An aspartate on an exposed strand marks this site on the target, a PRC-barrel domain-containing protein from Kordiimonas sp., with hydrophobic residues and short helices nearby. The binder is a 72-residue minibinder. All structures and binding effects described here come from computation, and none is an experimental finding.

Target sequence: MNSHATSVSALTGKSVVGTCGEALGTIEDLIIDPGAGQVTHVIVRTGGVLGSTLGAHHHAIPFSALVPCSDGLRFRLDLSESELERLPQIIDGDYSSLSDPLSQRAVHYLLGMERSTT

Starting binder: QRVRVLRPDGRAVRVASAEMDGNRLTLFDRDGRPLATFDYRNPDAPPAPVADAGVPAVYFLNARQLLYLLRQ

Co-folded model of the target and the binder:
């Protein structure tokens, strides 16, 4: 049954849009964490426009933070561009932040996904 | 689809193929070496989450959805 994952089969290359519908980037890769037994993150490529061949950034976004748009073509991430750029980058094939609980807690906090510990 | 399996050393290795044997899904690299093996209680249901109850169901693909994704 795939009622919640209609767009899962065609994620790579899909656009990600922000809170006001602004273009944020595109999905490049899906990340499976063997410990979770599941796709846990997507890699979103941002930047690299208008005279910059070195302006592209890659951010690991928790898969659950993406909401499919009704058009079946795009995903929404409830962040502004500046907020997205505050998230840790994936640089030189180093995905170690995805296994670091402190790093992931910070990402979840920025996305409003953290659990309150009182 | 570009799907990678996270490794303990912080690298992520691209999945080249996948096989389902009964309720067991195995993912392979381009050299045919196993990257990960998942045992599903029900291949049509997502695995039991380790995340809290607030995580949306879209986060957890079932085995059929994952296999379909990998074949795209």
């Amino acid at each position: 049954m795939n009622s919640h994952a209609t767009s899962v089969s065609a994620l790579t290359g899909k656009s990600v849009v922000g809170t006001c519908g602004e273009a944020l980037g595109t999905i490049e890769d899906l990340i499976i964490d063997p410990g979770a037994g599941q796709v846990t993150h997507v890699i979103v490529r941002t930047g690299g426009v208008l005279g910059s061949t070195l302006g592209a950034h890659h951010h690991a976004i928790p898969f659950s933070a993406l909401v499919p748009c009704s058009d079946g073509l795009r995903f929404r991430l409830d962040l502004s561009e500046s907020e997205l750029e505050r998230l840790p980058q994936i640089i030189d094939g180093d995905y170690s932040s995805l296994s670091d609980p402190l790093s992931q807690r910070a990402v979840h906090y920025l996305l409003g996904m953290e659990r309150s510990t009182t | 689809q570009r799907v990678r399996v996270l490794r303990p050393d912080g690298r992520a290795v691209r999945v080249a193929s996948a096989e389902m044997d009964g309720n067991r899904l195995t993912l392979f690299d381009r050299d045919g070496r196993p990257l990960a093996t998942f045992d599903y209680r029900n291949p049509d249901a997502p695995p039991a989450p380790v995340a809290d109850a607030g995580v949306p169901a879209v986060y957890f693909l079932n085995a059929r959805q994952l296999l379909y994704l990998l074949r795209q």

At the start, the binder's first strand pairs with the target's backbone at L30 and I32, and binder R2 and R4 form salt bridges with that aspartate, target D29. The binder's second strand meets target Y95, while a later loop and helix cover target V8, V39 and F63. Each variant is built on and compared with the reference, the best design so far.

The predicted effect of Q1P+A53R+Y59L is stronger binding. Binder Q1 hydrogen-bonds to target T12, whereas proline rests against target L11, K14 and L30. Binder L59 keeps the tyrosine's contact with target F63 and adds both packing and a backbone hydrogen bond with target V39. Position 53 makes no lasting contact either way. Better hydrophobic fit may explain the gain, though the pose also shifts and no mutation is isolated. This variant becomes the reference.

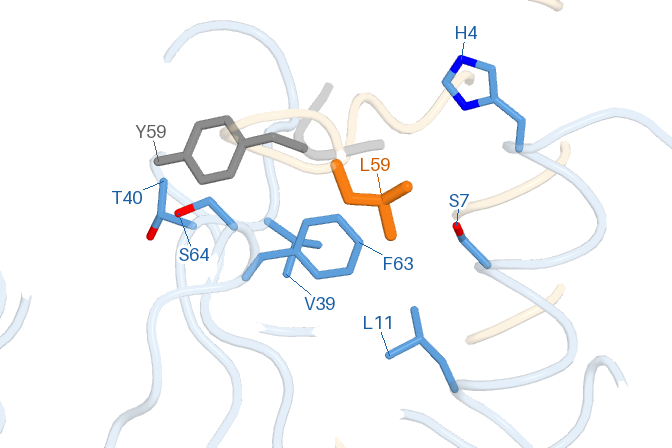
Y59L near target V39 and F63, with the old side chain gray, the new one orange and target residues blue. These views use one predicted model apiece and draw its polar contacts as dashes; the text goes by what most predictions agree on, which may be fewer bonds.

For P1D+G10L+Q72M, predicted binding is weaker than that of the reference. Binder D1 hydrogen-bonds to target L11 and T12 but gives up the proline's packing with L11 and K14. Binder L10 keeps glycine's backbone bond to target Y95 and loses the one to S96, and binder M72 leaves target T12. The new polar contacts apparently fail to offset these losses, and the reference stays.

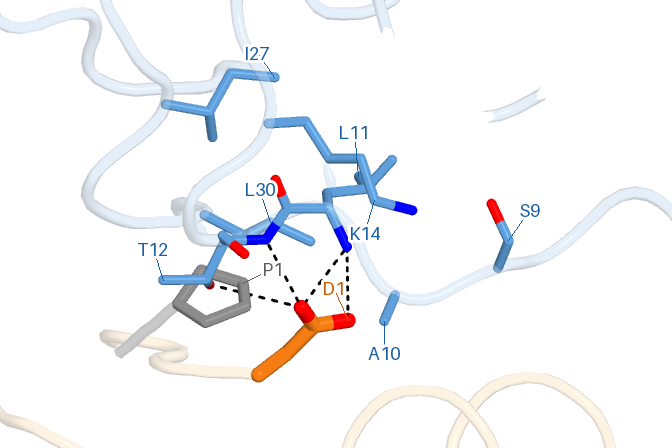
P1D beside target L11, T12, K14 and L30.

With R4Y+F38H introduced, predicted affinity falls sharply. Binder Y4 retains the backbone pairing and the packing against target D29 and I31, but a neutral ring cannot replace arginine's salt bridge to D29. Binder H38 trades contact with target G37 for contact with A36 and a hydrogen bond to the G35 backbone. The lost charge pair is a plausible cause, although the histidine may contribute.

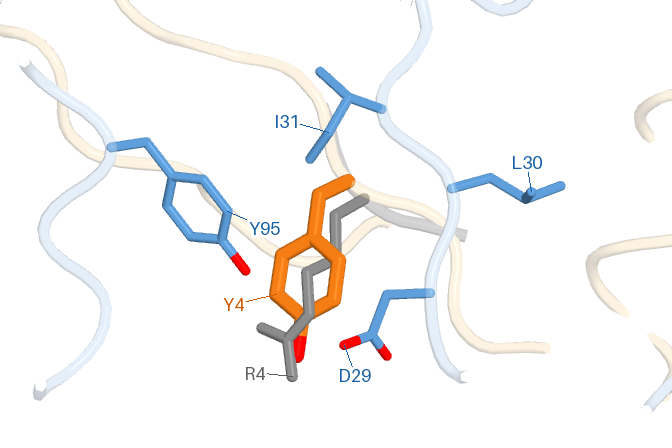
R4Y alongside target D29, L30 and I31.

Due to R2W+V3N+F38Y, the modelled interaction is severely undermined, and the binder has no reliable placement. In the reference, binder R2 forms salt bridges with target E28 and D29, V3 lies against target I32, and F38 touches target G37. Removing a positive charge and making a hydrophobic strand residue polar could each disturb the pairing, but no new contacts are available to confirm this.

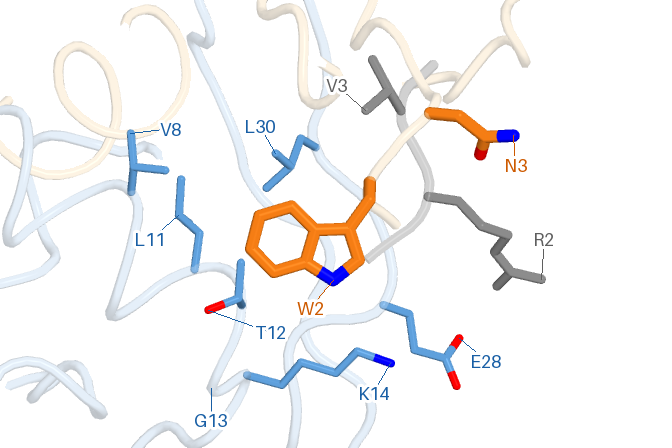
R2W and V3N laid onto the reference pose, near target T12, E28 and L30.

If you make P1V+R4H+P56T, expected binding goes down. Binder V1 reaches only target L30, losing L11 and K14. Binder H4 hydrogen-bonds to target D29, probably a poorer match for the carboxylate than arginine's salt bridge. Binder T56 loses a faint contact with target F63 and S64, and binder G10 loses its backbone bonds to target Y95 and S96. The mutations are not kept.

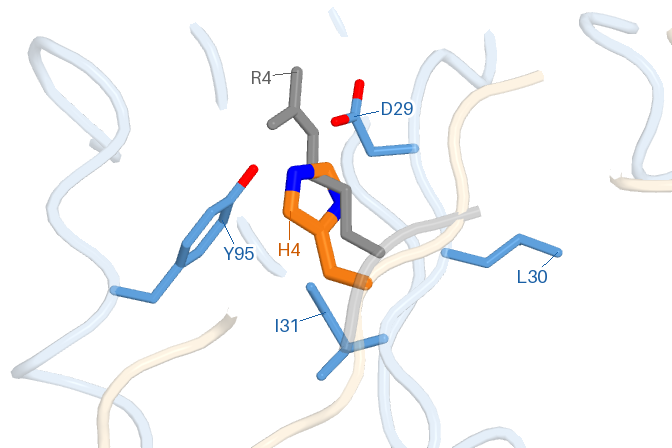
R4H next to target D29, L30 and I31.

The expected effect of G54A+A57G is that binding gets stronger. Binder A54 grazes target H4, which the glycine does not reach, and position 57 only brushes target F63 and S64 before and after. Such light contacts hardly explain the gain. The loop may settle differently, since elsewhere binder P47 and F60 now meet target A36, and binder V5 meets target I32. Both mutations join the reference.

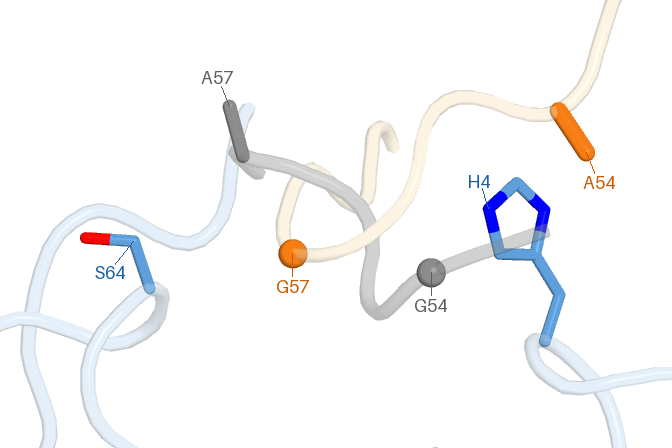
A57G and G54A near target H4 and S64, with the old binder laid onto the new pose.

The A18Y+T37V+F38I variant is predicted to bind about as well as the reference. Binder position 18 stays off the interface, and V37 loses a marginal contact with target P34. Binder F38 spreads over target I32 and the stretch from P34 to G37, while isoleucine touches only P34. That broad aromatic coverage therefore seems dispensable, at least in this combination. The reference is unchanged.

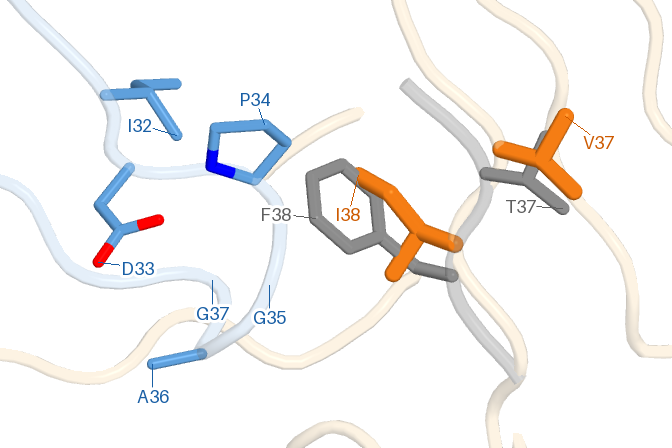
F38I and T37V by target I32, P34 and G37.

With P1S+F38N+Q65D introduced, computed affinity drops. Binder S1 holds none of the proline's contacts with target L11, K14 and L30, and binder R2 loses its backbone bond to target E28, suggesting a looser strand end. Binder N38 keeps only target P34, much as isoleucine does. Binder D65 touches target V8, like the glutamine it replaces.

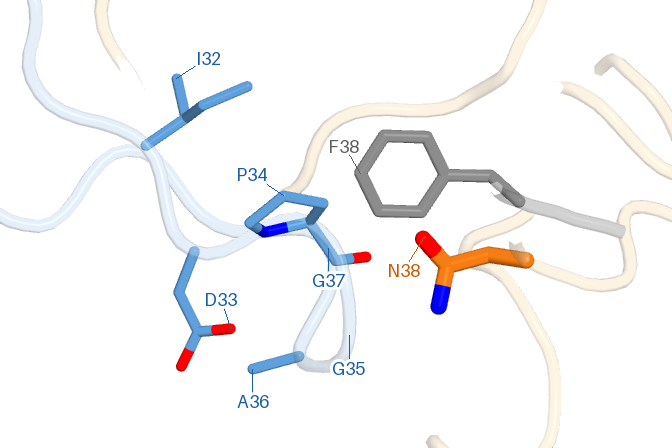
F38N facing target I32, P34 and G37.

Due to P1S+Q65D, the predicted interaction is weakened as well, so the previous loss does not require F38N. Binder S1 again lacks steady contact, and the bond from binder R2 to target E28 again disappears. The pose shifts, and binder D65 moves from target V8 to A5. Lost proline packing fits both results, but the short aspartate could share responsibility. Neither variant is carried forward.

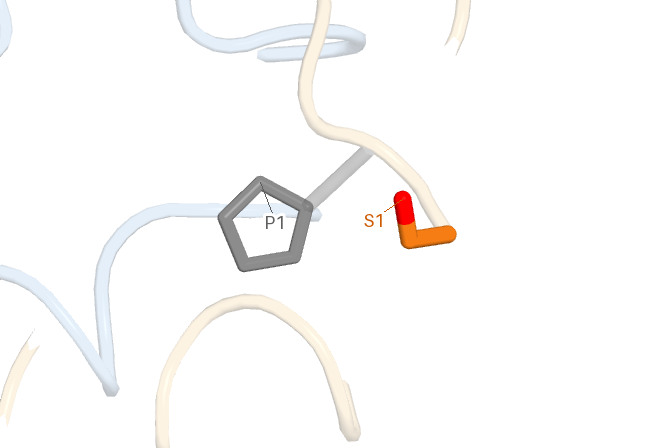
P1S with the old binder laid onto the new pose and no target residue close enough to draw.

If you make V3E+A12N, predicted binding goes far down, leaving no dependable model of the complex. In the reference, binder V3 sits against target I32 and binder A12 against target Y95. Both mutations put polar groups at nonpolar contacts, where shedding water is costly. Glutamate would also bring negative charge to a strand that pairs with an already acidic one.

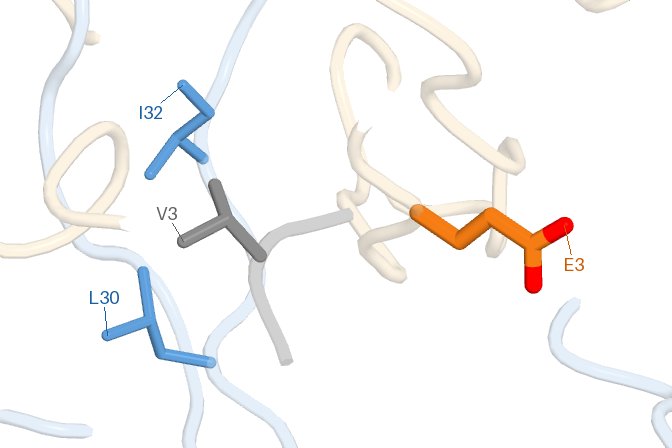
V3E laid onto the reference pose, beside target L30 and I32.

The predicted effect of R4M+V5A is weaker binding. Binder M4 preserves the backbone bonds and the packing with target D29 and I31, but not the salt bridge. Binder A5 only skims target I32, where valine covers both I32 and P34. As with tyrosine and histidine, packing at position 4 seems not to substitute for charge, though the smaller residue at position 5 confounds the comparison.

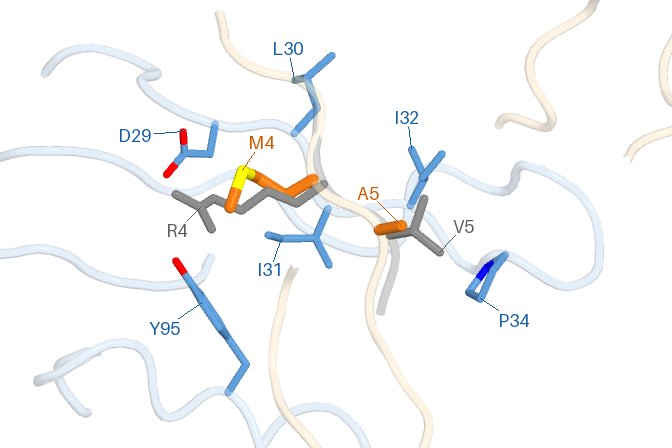
R4M and V5A along target D29, I31, I32 and P34.

For R2I+R4V, predicted binding is far weaker than that of the reference, and no trustworthy pose emerges. Both binder arginines are gone, and with them any salt bridge from these positions to target E28 or D29. Isoleucine and valine generally suit strands, so the result suggests that strand-forming tendency alone is insufficient at this acidic edge.

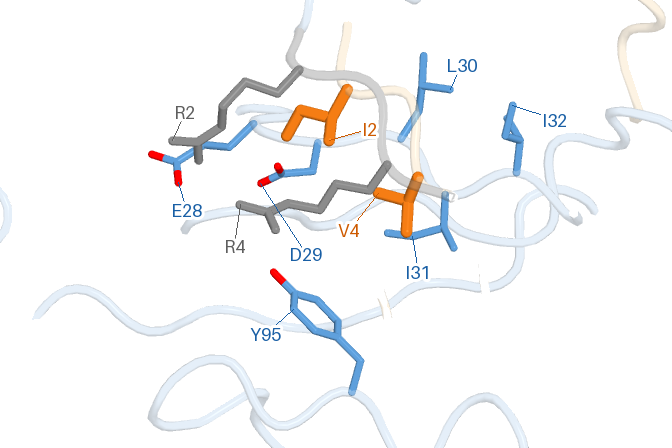
R4V and R2I laid onto the reference pose, opposite target E28, D29 and I31.

With V50A+Q65E introduced, predicted affinity rises. Binder E65 keeps glutamine's contact with target V8 and adds packing and a hydrogen bond with target H4. Glutamate is one carbon longer than the aspartate tried earlier, which may let it reach the histidine. Binder A50 gives up a faint contact with target A36, while binder L6 gains target D33 and Y95. The pair shares the credit and enters the reference.

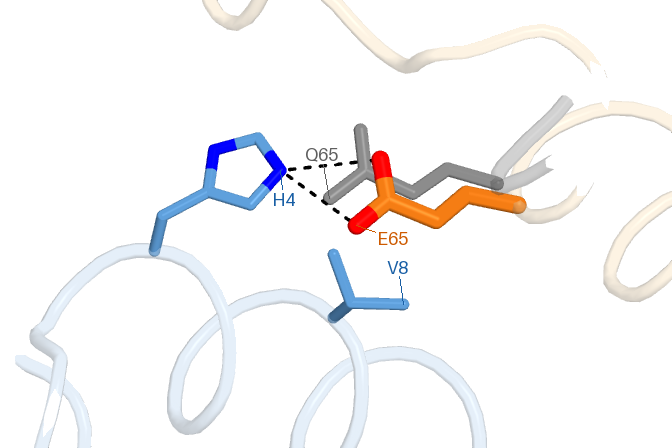
Q65E beside target H4 and V8.

Due to L6H+G10W, the computed interaction is badly undermined, and the binder's position becomes uncertain. In the reference, binder L6 bonds to the backbone of target I32 and rests against D33 and Y95, and binder G10 bonds to the backbone of target Y95 and S96. Tryptophan may crowd this close approach, and histidine is a more polar neighbor for the tyrosine ring.

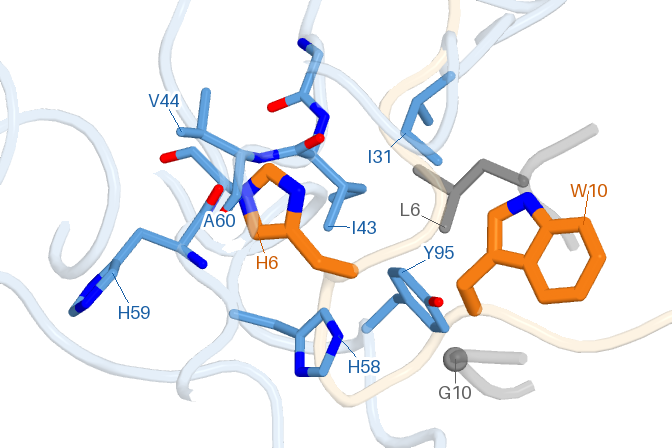
G10W and L6H laid onto the reference pose, near target I31, V42 and Y95.

If you make L35V+F60L+E65T, expected binding goes down steeply. Binder position 35 brushes target P34 either way. Binder L60 keeps target Q38 and gains a backbone hydrogen bond to target H4, but loses phenylalanine's contact with target G37. Binder T65 still touches target H4 and V8, without glutamate's hydrogen bond. These losses may matter, though they seem modest for so large a drop.

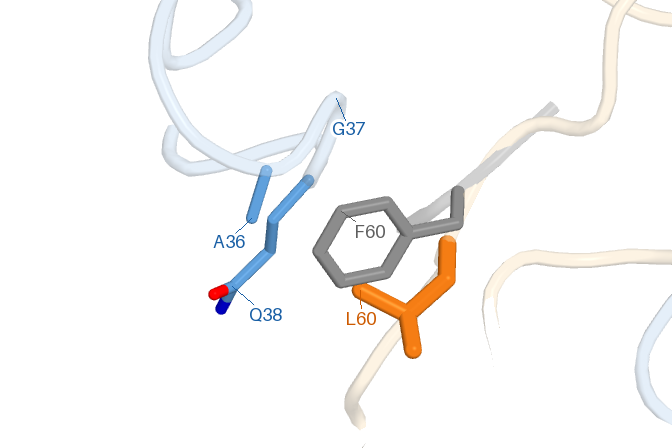
F60L next to target A36, G37 and Q38.

The computed effect of G10A+L61M+L69V is much weaker binding, with no credible pose. In the reference, binder G10 bonds to target Y95 and S96, L61 makes a backbone bond to target Q38, and L69 touches target L11. Even a methyl group may disfavor the backbone shape that glycine allows, and valine is shorter than leucine and less suited to a helix. The individual effects cannot be separated.

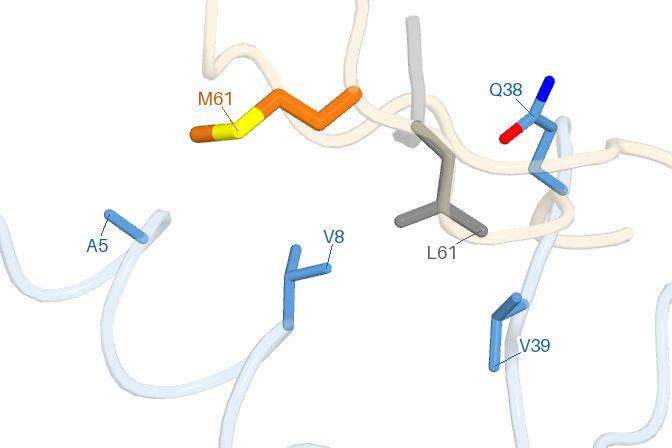
L61M laid onto the reference pose, near target V8, Q38 and V39.

The best design overall carries Q1P+V50A+A53R+G54A+A57G+Y59L+Q65E. It is predicted to bind far better than the starting binder, with a confidently modelled interface.

Final binder: PRVRVLRPDGRAVRVASAEMDGNRLTLFDRDGRPLATFDYRNPDAPPAPAADRAVPGVLFLNARELLYLLRQ

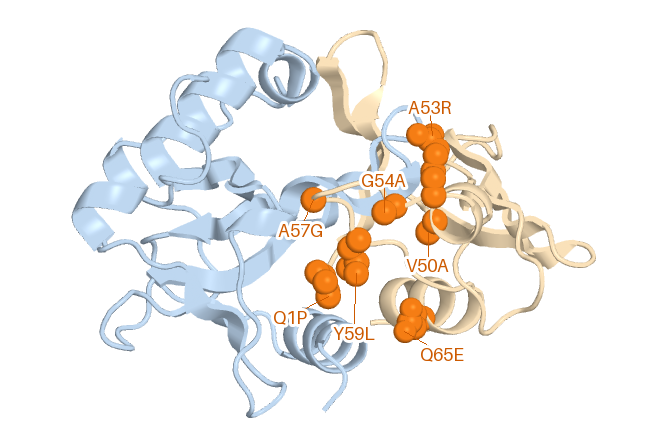
The final complex, with the target pale blue, the binder pale orange and side chains that differ from the start as orange spheres.

For this target, the predictions favor a binder strand that pairs with the backbone from E28 to I32. On the binder, they favor proline at position 1 against target L11, K14 and L30, and arginines at 2 and 4 along the acidic edge, with R4 bridging to target D29. Nonpolar V3, V5, L6 and A12 suit target I32, P34 and Y95, and glycine at 10 allows backbone bonds to target Y95 and S96. Further along the binder, they favor leucine at 59 against target V39 and F63, phenylalanine at 60 over target G37 and Q38, glutamate at 65 reaching target H4, and leucines at 61 and 69.

The predictions argue against removing the binder's arginines at 2 and 4, replacing P1, making position 3 polar, enlarging G10 or shortening the side chain at 65. Every variant combines mutations, so these preferences remain inferences, firmest at binder positions 1, 4 and 10, where several different replacements all accompany weaker predicted binding.